The tRNA intron endonuclease from Ignicoccus poses a mixed chemical problem at this site. An exposed strand edge offers backbone hydrogen bonds, while beside it lies a nonpolar surface bordered by charged side chains. A binder has to cover both without leaving buried polar groups unpaired.

Target sequence: MYTAYLVGDRVVVLDDAAAKDIYSKGFFGHPLGTEKPKGPEDVKAPLALSPLEALYLLETGVIEIRDITTDKSYSPEELKEIWKFMEGLEEKYLVYKELRNKGFVVRSGLKYGSDFVVYEFGPGIDHAPYVVDVLEKGTSLDPSEIVKGGRVAHGVRKRYIMAIVENGSINYVMLKWYLP

Starting minibinder: MSREVFEVELLRSDGEKVGELEVEFDSDADDDFIREFAEKVLDWIEAFFKSGDPEELEEIAESIKKAFQ

Backbone model:
């Protein structure tokens, strides 16, 4: 178990050996000192963890999270309260956790305008990732999202998943597009 | 003109596939055709969340296939 620190509203791993090991476990975190790591050996602290990554690593016992100033240890519940301003945190964490527990690598989908990009093995290893959006039941679905999924064969979003959360349950709609 | 295949799968949390739809259409199909298809797919997805009845889902999927094949 490693110690990570809450600094403001961000969680960071400050030890190089811990950062390398955490990254090697499933491409967790964003190395602030290593722009494009070629692998775990290139990773140097500080390693920034997203709120979802931090919650997952905390709940699975990989890390403890302490306040950098007071050395107070945080529970998952306390961290969720600190991050409650994030839209859809609970729903996104449910999907994040389910996919991670199934052995997928789950990273930010911000570059694709989505919640997650999901790999079977990892970035730079898989050639065709899934792009995932997390939706609550009752969210108005736009036909253009279906059309977009069907017509972006020449773009980067060939595989698209809508993960729809209702009362703690998740259902998936997976869209595939290919040329015969 | 080239043909494209669009496939939709409906999956429960445990990985159970409860519905599948595959439609082939021209890559240059007009926007109205694609929009009508998307609206029917959304109706099918809605039925999945409303009841999840495999027989109902299969009937709707077959209707979509016939309309857009």
């Amino acid at each position: 178990m490693y110690t990570a620190y809450l600094v403001g509203d961000r969680v960071v791993v400050l030890d190089d050996a811990a950062a390398k090991d955490i990254y090697s476990k499933g491409f967790f975190g964003h190395p602030l000192g290593t722009e494009k790591p070629k692998g775990p050996e290139d990773v140097k602290a500080p390693l920034a963890l997203s709120p979802l990554e931090a919650l997952y690593l905390l709940e699975t016992g990989v890390i403890e999270i302490r306040d950098i100033t007071t050395d107070k240890s945080y529970s998952p519940e306390e961290l969720k309260e600190i991050w409650k301003f994030m839209e859809g945190l609970e729903e996104k964490y449910l999907v994040y956790k389910e996919l991670r527990n199934k052995g997928f690598v789950v990273r930010s989908g911000l570059k694709y305008g989505s919640d997650f990009v999901v790999y079977e093995f990892g970035p730079g290893i898989d050639h065709a990732p899934y792009v995932v959006d997390v939706l609550e039941k009752g969210t108005s679905l736009d036909p253009s999202e279906i059309v977009k999924g069907g017509r972006v064969a020449h773009g980067v979003r060939k595989r698209y998943i809508m993960a729809i959360v209702e009362n703690g349950s998740i259902n998936y709609v997976m869209l595939k597009w290919y040329l015969p | 003109m080239s043909r494209e295949v669009f496939e939709v799968e409906l999956l429960r949390s445990d990985g159970e596939k409860v519905g599948e739809l595959e439609v082939e259409f021209d890559s240059d199909a007009d926007d109205d055709f694609i929009r009508e298809f998307a609206e029917k797919v959304l109706d099918w997805i809605e039925a999945f969340f409303k009841s999840g009845d495999p027989e109902e889902l299969e009937e709707i999927a077959e209707s979509i296939k016939k309309a857009f094949q």

All structures and binding effects here are model predictions, and experiments might show something different. The binder's first strand pairs with the target's edge, and its first helix lies on the neighbouring surface. Residues numbered up to 69 are the binder's, and higher numbers are the target's. Each trial is compared with the baseline, the best design so far.

## Trial 1: E7S

E7 in the first strand pairs its backbone with target K176 and rests against that residue. Changing it to serine leaves predicted affinity about the same, so the baseline stands. S7 keeps both contacts, which suggests that they do not need a long acidic side chain.

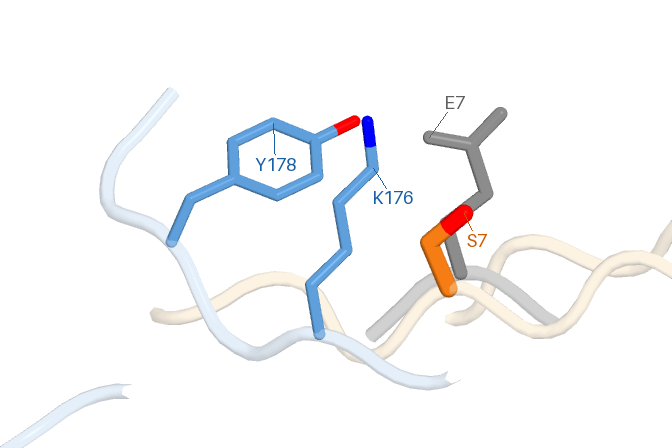
E7S beside target K176 and Y178, with the old side chain gray, the new one orange and target residues blue. In every panel, a dashed line is a polar contact in that particular model; the discussion ignores those that don't recur across predictions.

## Trial 2: E39K

This change reverses the charge of E39, which sits in the first helix against target P143. Predicted affinity increases, and K39 joins the baseline.

The lysine still touches only P143, but contacts shift elsewhere. Binder E4 gains a hydrogen bond to H154, E7 replaces E22 in bonding to Y178, and L42 leaves I146. A better charge balance or a small repositioning may be responsible, since the local contact does not explain the gain.

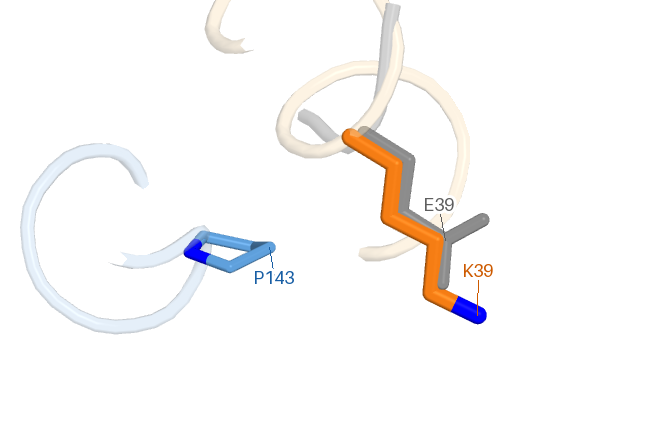
E39K next to target P143.

## Trial 3: E4L

E4, early in the first strand, hydrogen bonds to target H154 and W177 and lies against the tryptophan. With leucine there, predicted affinity decreases, and E4 stays. L4 touches G150 instead and makes neither bond. Losing those polar partners probably costs more than the new contact returns.

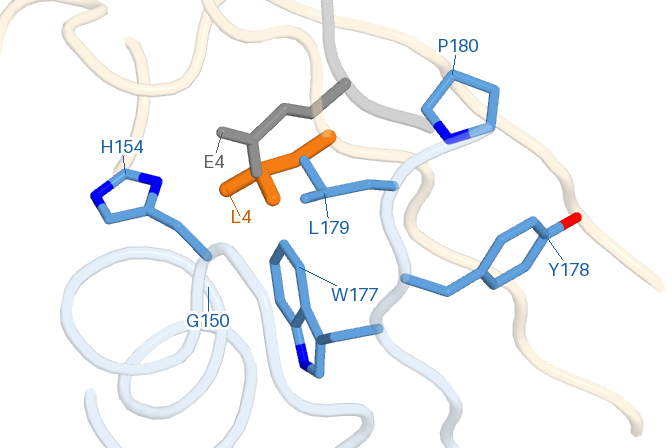
E4L among target G150, H154 and W177.

## Trial 4: R3L and L42M

Strand residue R3 only grazes target L179 and P180, while helix residue L42 rests on L141, D142 and P143. Together the changes decrease predicted affinity sharply, and both are dropped.

L3 remains peripheral, and M42 trades D142 for I146. The hydrogen bonds from E4 to H154 and from E7 to Y178 disappear. The binder may sit differently, though neither change can be blamed alone.

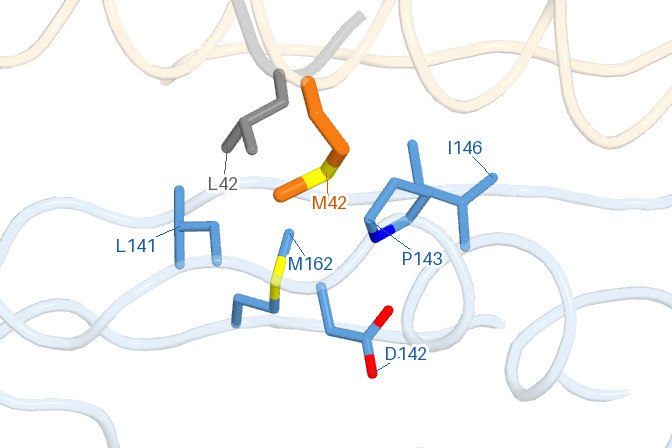
L42M with target L141, D142, P143, I146 and M162.

## Trial 5: L42H

Histidine replaces the leucine that lies on target L141, D142 and P143. The result is a decrease in predicted affinity, so L42 is retained. H42 makes the same contacts as M42, and the same bonds to H154 and Y178 are lost. This shared pattern suggests that side-chain shape here influences how the first strand sits.

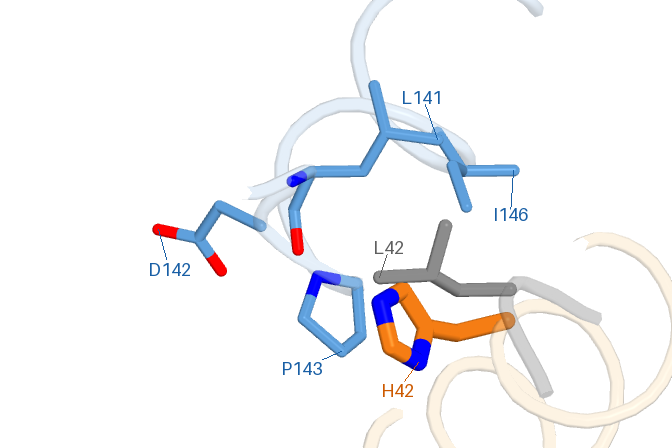
L42H with target L141, D142, P143 and I146.

## Trial 6: E4D and E9Q

One change shortens E4, the partner of target H154 and W177. The other neutralizes E9, which touches M174 and pairs with its backbone. Predicted affinity increases, and both are carried forward.

D4 and Q9 keep the earlier contacts, so the cause is not evident. A shorter acid might hold its bonds with less flexibility, or removing a charge might help, but the two effects are not separated.

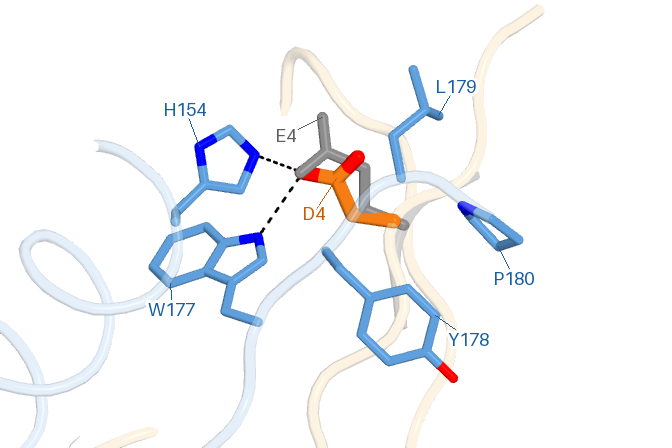
E4D near target H154 and W177.

## Trial 7: V8A and A38L

V8 on the strand touches target L175, and A38 on the helix meets P143 and I146. Shrinking the first while enlarging the second decreases predicted affinity, leaving the baseline as it is.

A8 hardly reaches the target, while L38 contacts I146, V147 and W177. Binder Q9 and L11 lose their packing against M174 and Y172. A gap at position 8, crowding at 38, or both could loosen the strand.

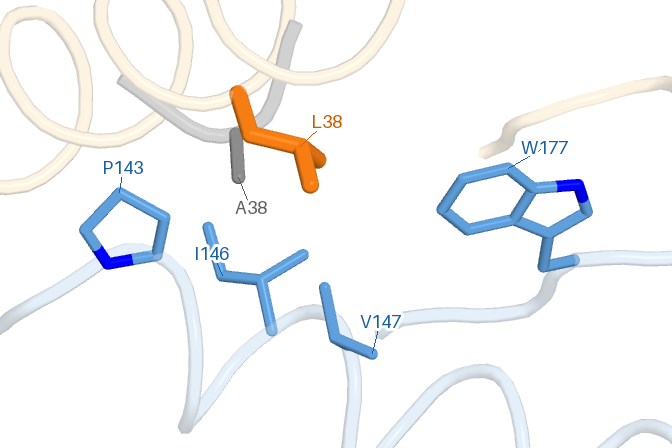
A38L among target P143, I146, V147 and W177.

## Trial 8: F49L

F49, late in the first helix, contacts target K137, I164 and N171. Leucine in its place increases predicted affinity and enters the baseline. L49 keeps the same partners, and binder R12 gains a hydrogen bond to N171. The smaller nonpolar side chain may fit this corner better and leave room for that bond.

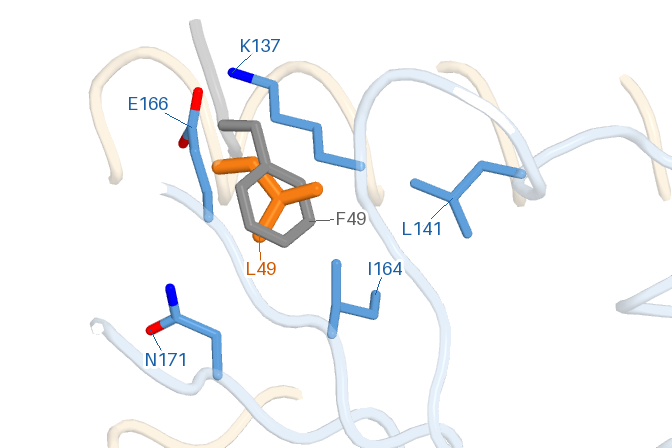
F49L beside target K137, I164 and N171.

## Trial 9: I60L

I60 lies in the second helix and has no lasting contact with the target. Predicted affinity is essentially unchanged by leucine, so I60 remains. L60 is also away from the interface, where a swap between similar side chains probably matters little.

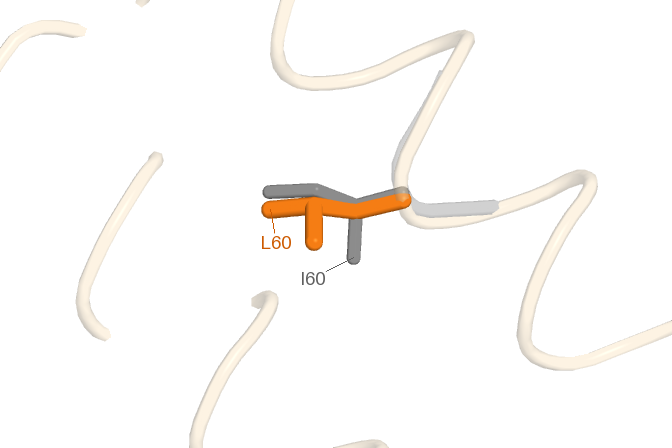
I60L, with no target residue near enough to be drawn.

## Trial 10: E7D and F48M

In this baseline, E7 pairs with target K176 and also touches and hydrogen bonds to Y178. Helix residue F48 leans on N171. The pair of changes decreases predicted affinity and is set aside.

D7 keeps K176 but loses Y178, while M48 still meets N171. Aspartate may be too short to reach the tyrosine, although losing the aromatic ring at 48 could also contribute.

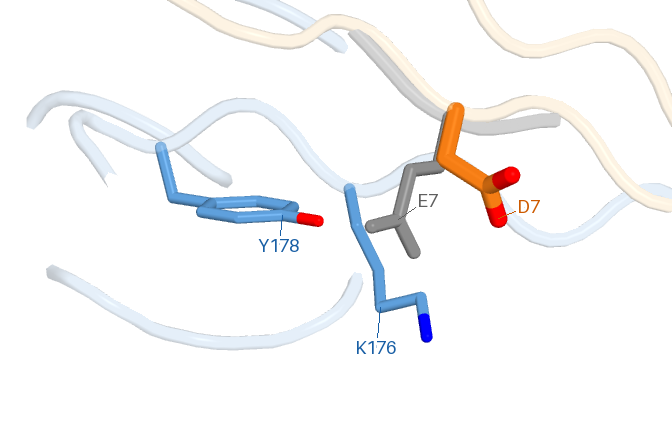
E7D beside target K176 and Y178.

## Trial 11: R3A and V5I

R3 brushes target L179 and P180. V5 pairs with the backbone of Y178 and nestles against Y178 and P180. With both replaced, predicted affinity decreases, and neither change is kept. A3 and I5 reproduce the old contacts, and binder L11 adds one with M174, so the contacts leave this loss unexplained.

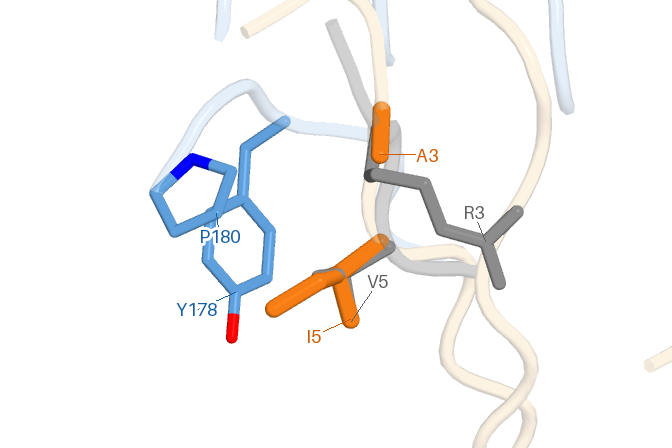
V5I and R3A with target Y178 and P180.

## Trial 12: I34Q

I34 in the first helix lies against target V147 and W177. Glutamine here decreases predicted affinity, and the isoleucine stays. Q34 only skims V147, R151 and W177, and binder E7 loses its hold on Y178. A polar amide is probably a poor cover for this nonpolar patch.

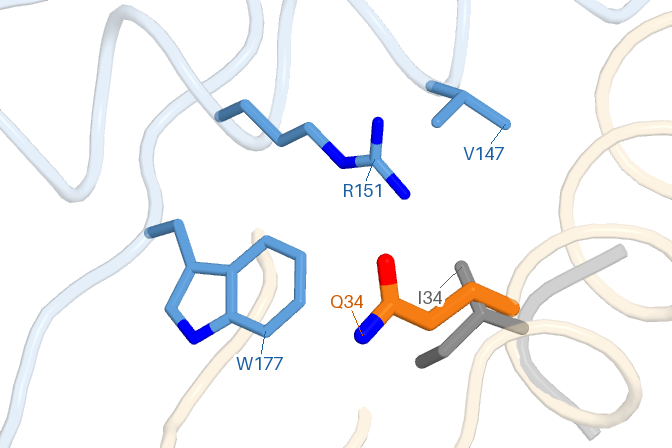
I34Q near target V147, R151 and W177.

## Trial 13: A38V

This change adds two methyl groups to A38, which faces target P143 and I146. Predicted affinity decreases, so the baseline keeps alanine.

V38 touches the same residues, but binder D31 loses its salt bridge with R151, I34 leaves V147, and F6 leaves G150. Extra bulk likely props the helix away from the target, a reading that also fits the trial containing A38L.

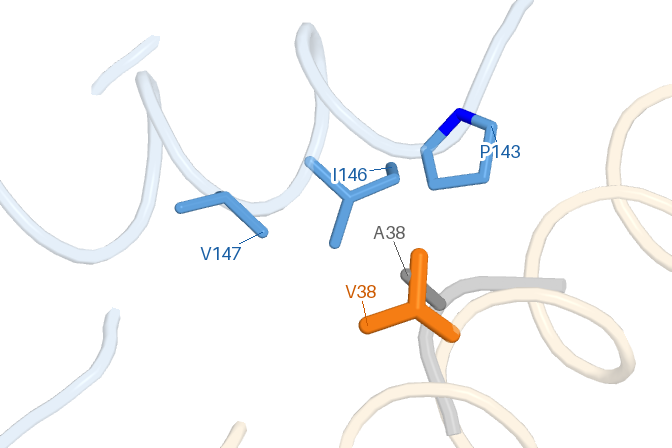
A38V against target P143, I146 and V147.

## Trial 14: S13D

Loop residue S13 hydrogen bonds to target E98 and, through its backbone, to K102 and I170. Aspartate makes no clear difference to predicted affinity and is not adopted. D13 keeps the K102 bond, loses the others and puts its negative charge near E98. The contacts do not explain why this is tolerated.

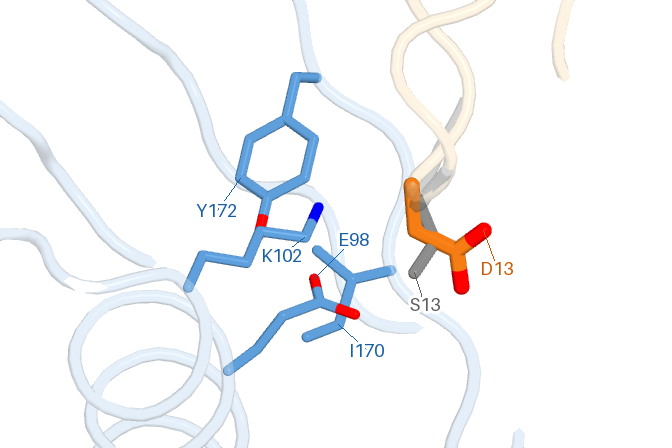
S13D with target E98, K102, I170 and Y172.

## Trial 15: E7V and R12T

E7 engages target K176 and Y178, and loop residue R12 hydrogen bonds to N171. Replacing both brings a decrease in predicted affinity, and the baseline holds. V7 retains only the backbone pairing with K176, while T12 scarcely reaches I170, N171 and Y172. Either lost hydrogen bond could matter, as could the reduced packing at position 7.

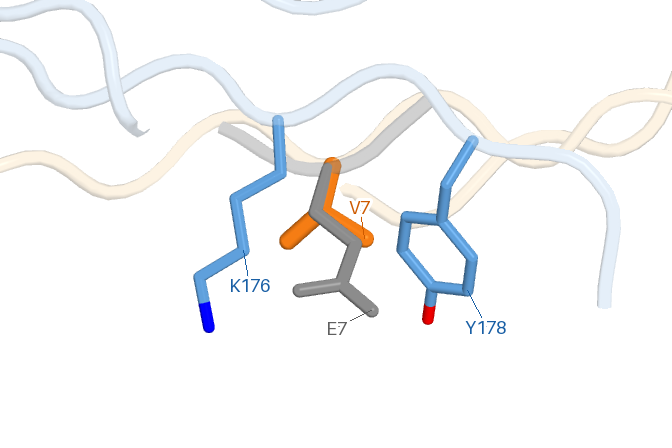
E7V beside target K176 and Y178.

## Trial 16: G15K and K39L

G15 in the loop has only a faint contact with target K102, and K39 rests on P143. Predicted affinity decreases with these changes, so both are discarded.

K15 reaches K102 and F104, and L39 still touches P143. Binder E7 loses its bond to Y178, and L49 leaves K137. Placing two lysines together may be unfavorable, as may removing the charge at 39.

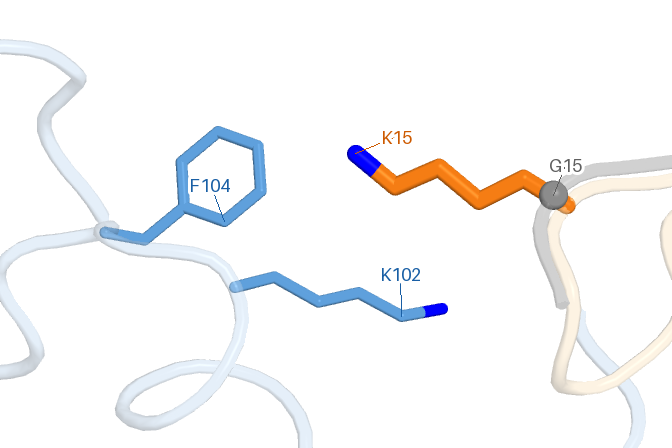
G15K next to target K102 and F104.

## The resulting design and what the target wants

The best design carries E4D, E9Q, E39K and F49L. Its predicted affinity is far higher than that of the starting design, and its interface is modelled with confidence.

Final sequence: MSRDVFEVQLLRSDGEKVGELEVEFDSDADDDFIREFAKKVLDWIEAFLKSGDPEELEEIAESIKKAFQ

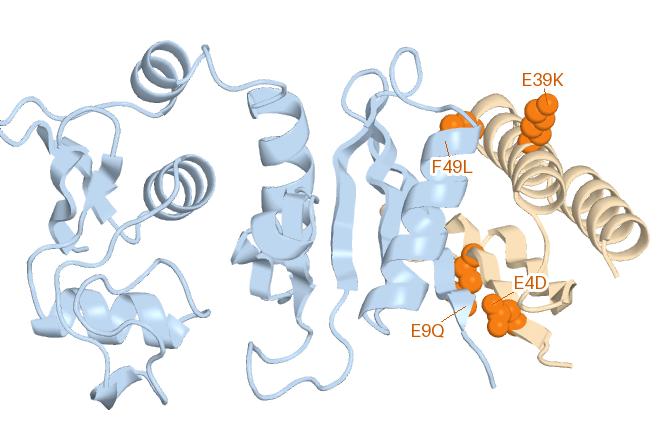
The final complex, with the target pale blue, the binder pale orange and the side chains that differ from the start as orange spheres.

The predictions favor a strand whose positions 5, 7, 9 and 11 pair with the backbones of target Y178, K176, M174 and Y172. Position 4 suits a hydrogen-bond acceptor near W177, with aspartate favored in combination with Q9. Its bond to H154 appears in some models but not in the final one. E7 and R12 can reach Y178 and N171, although serine is tolerated at 7 in the starting design.

On the helix, the predictions favor nonpolar I34 against V147 and W177, a small alanine at 38, lysine over glutamate at 39, and leucines at 42 and 49. They argue against leucine at 4, glutamine at 34, added bulk at 38 and histidine at 42. Changes to this helix often disturb modelled contacts along the strand, so the two are best judged together.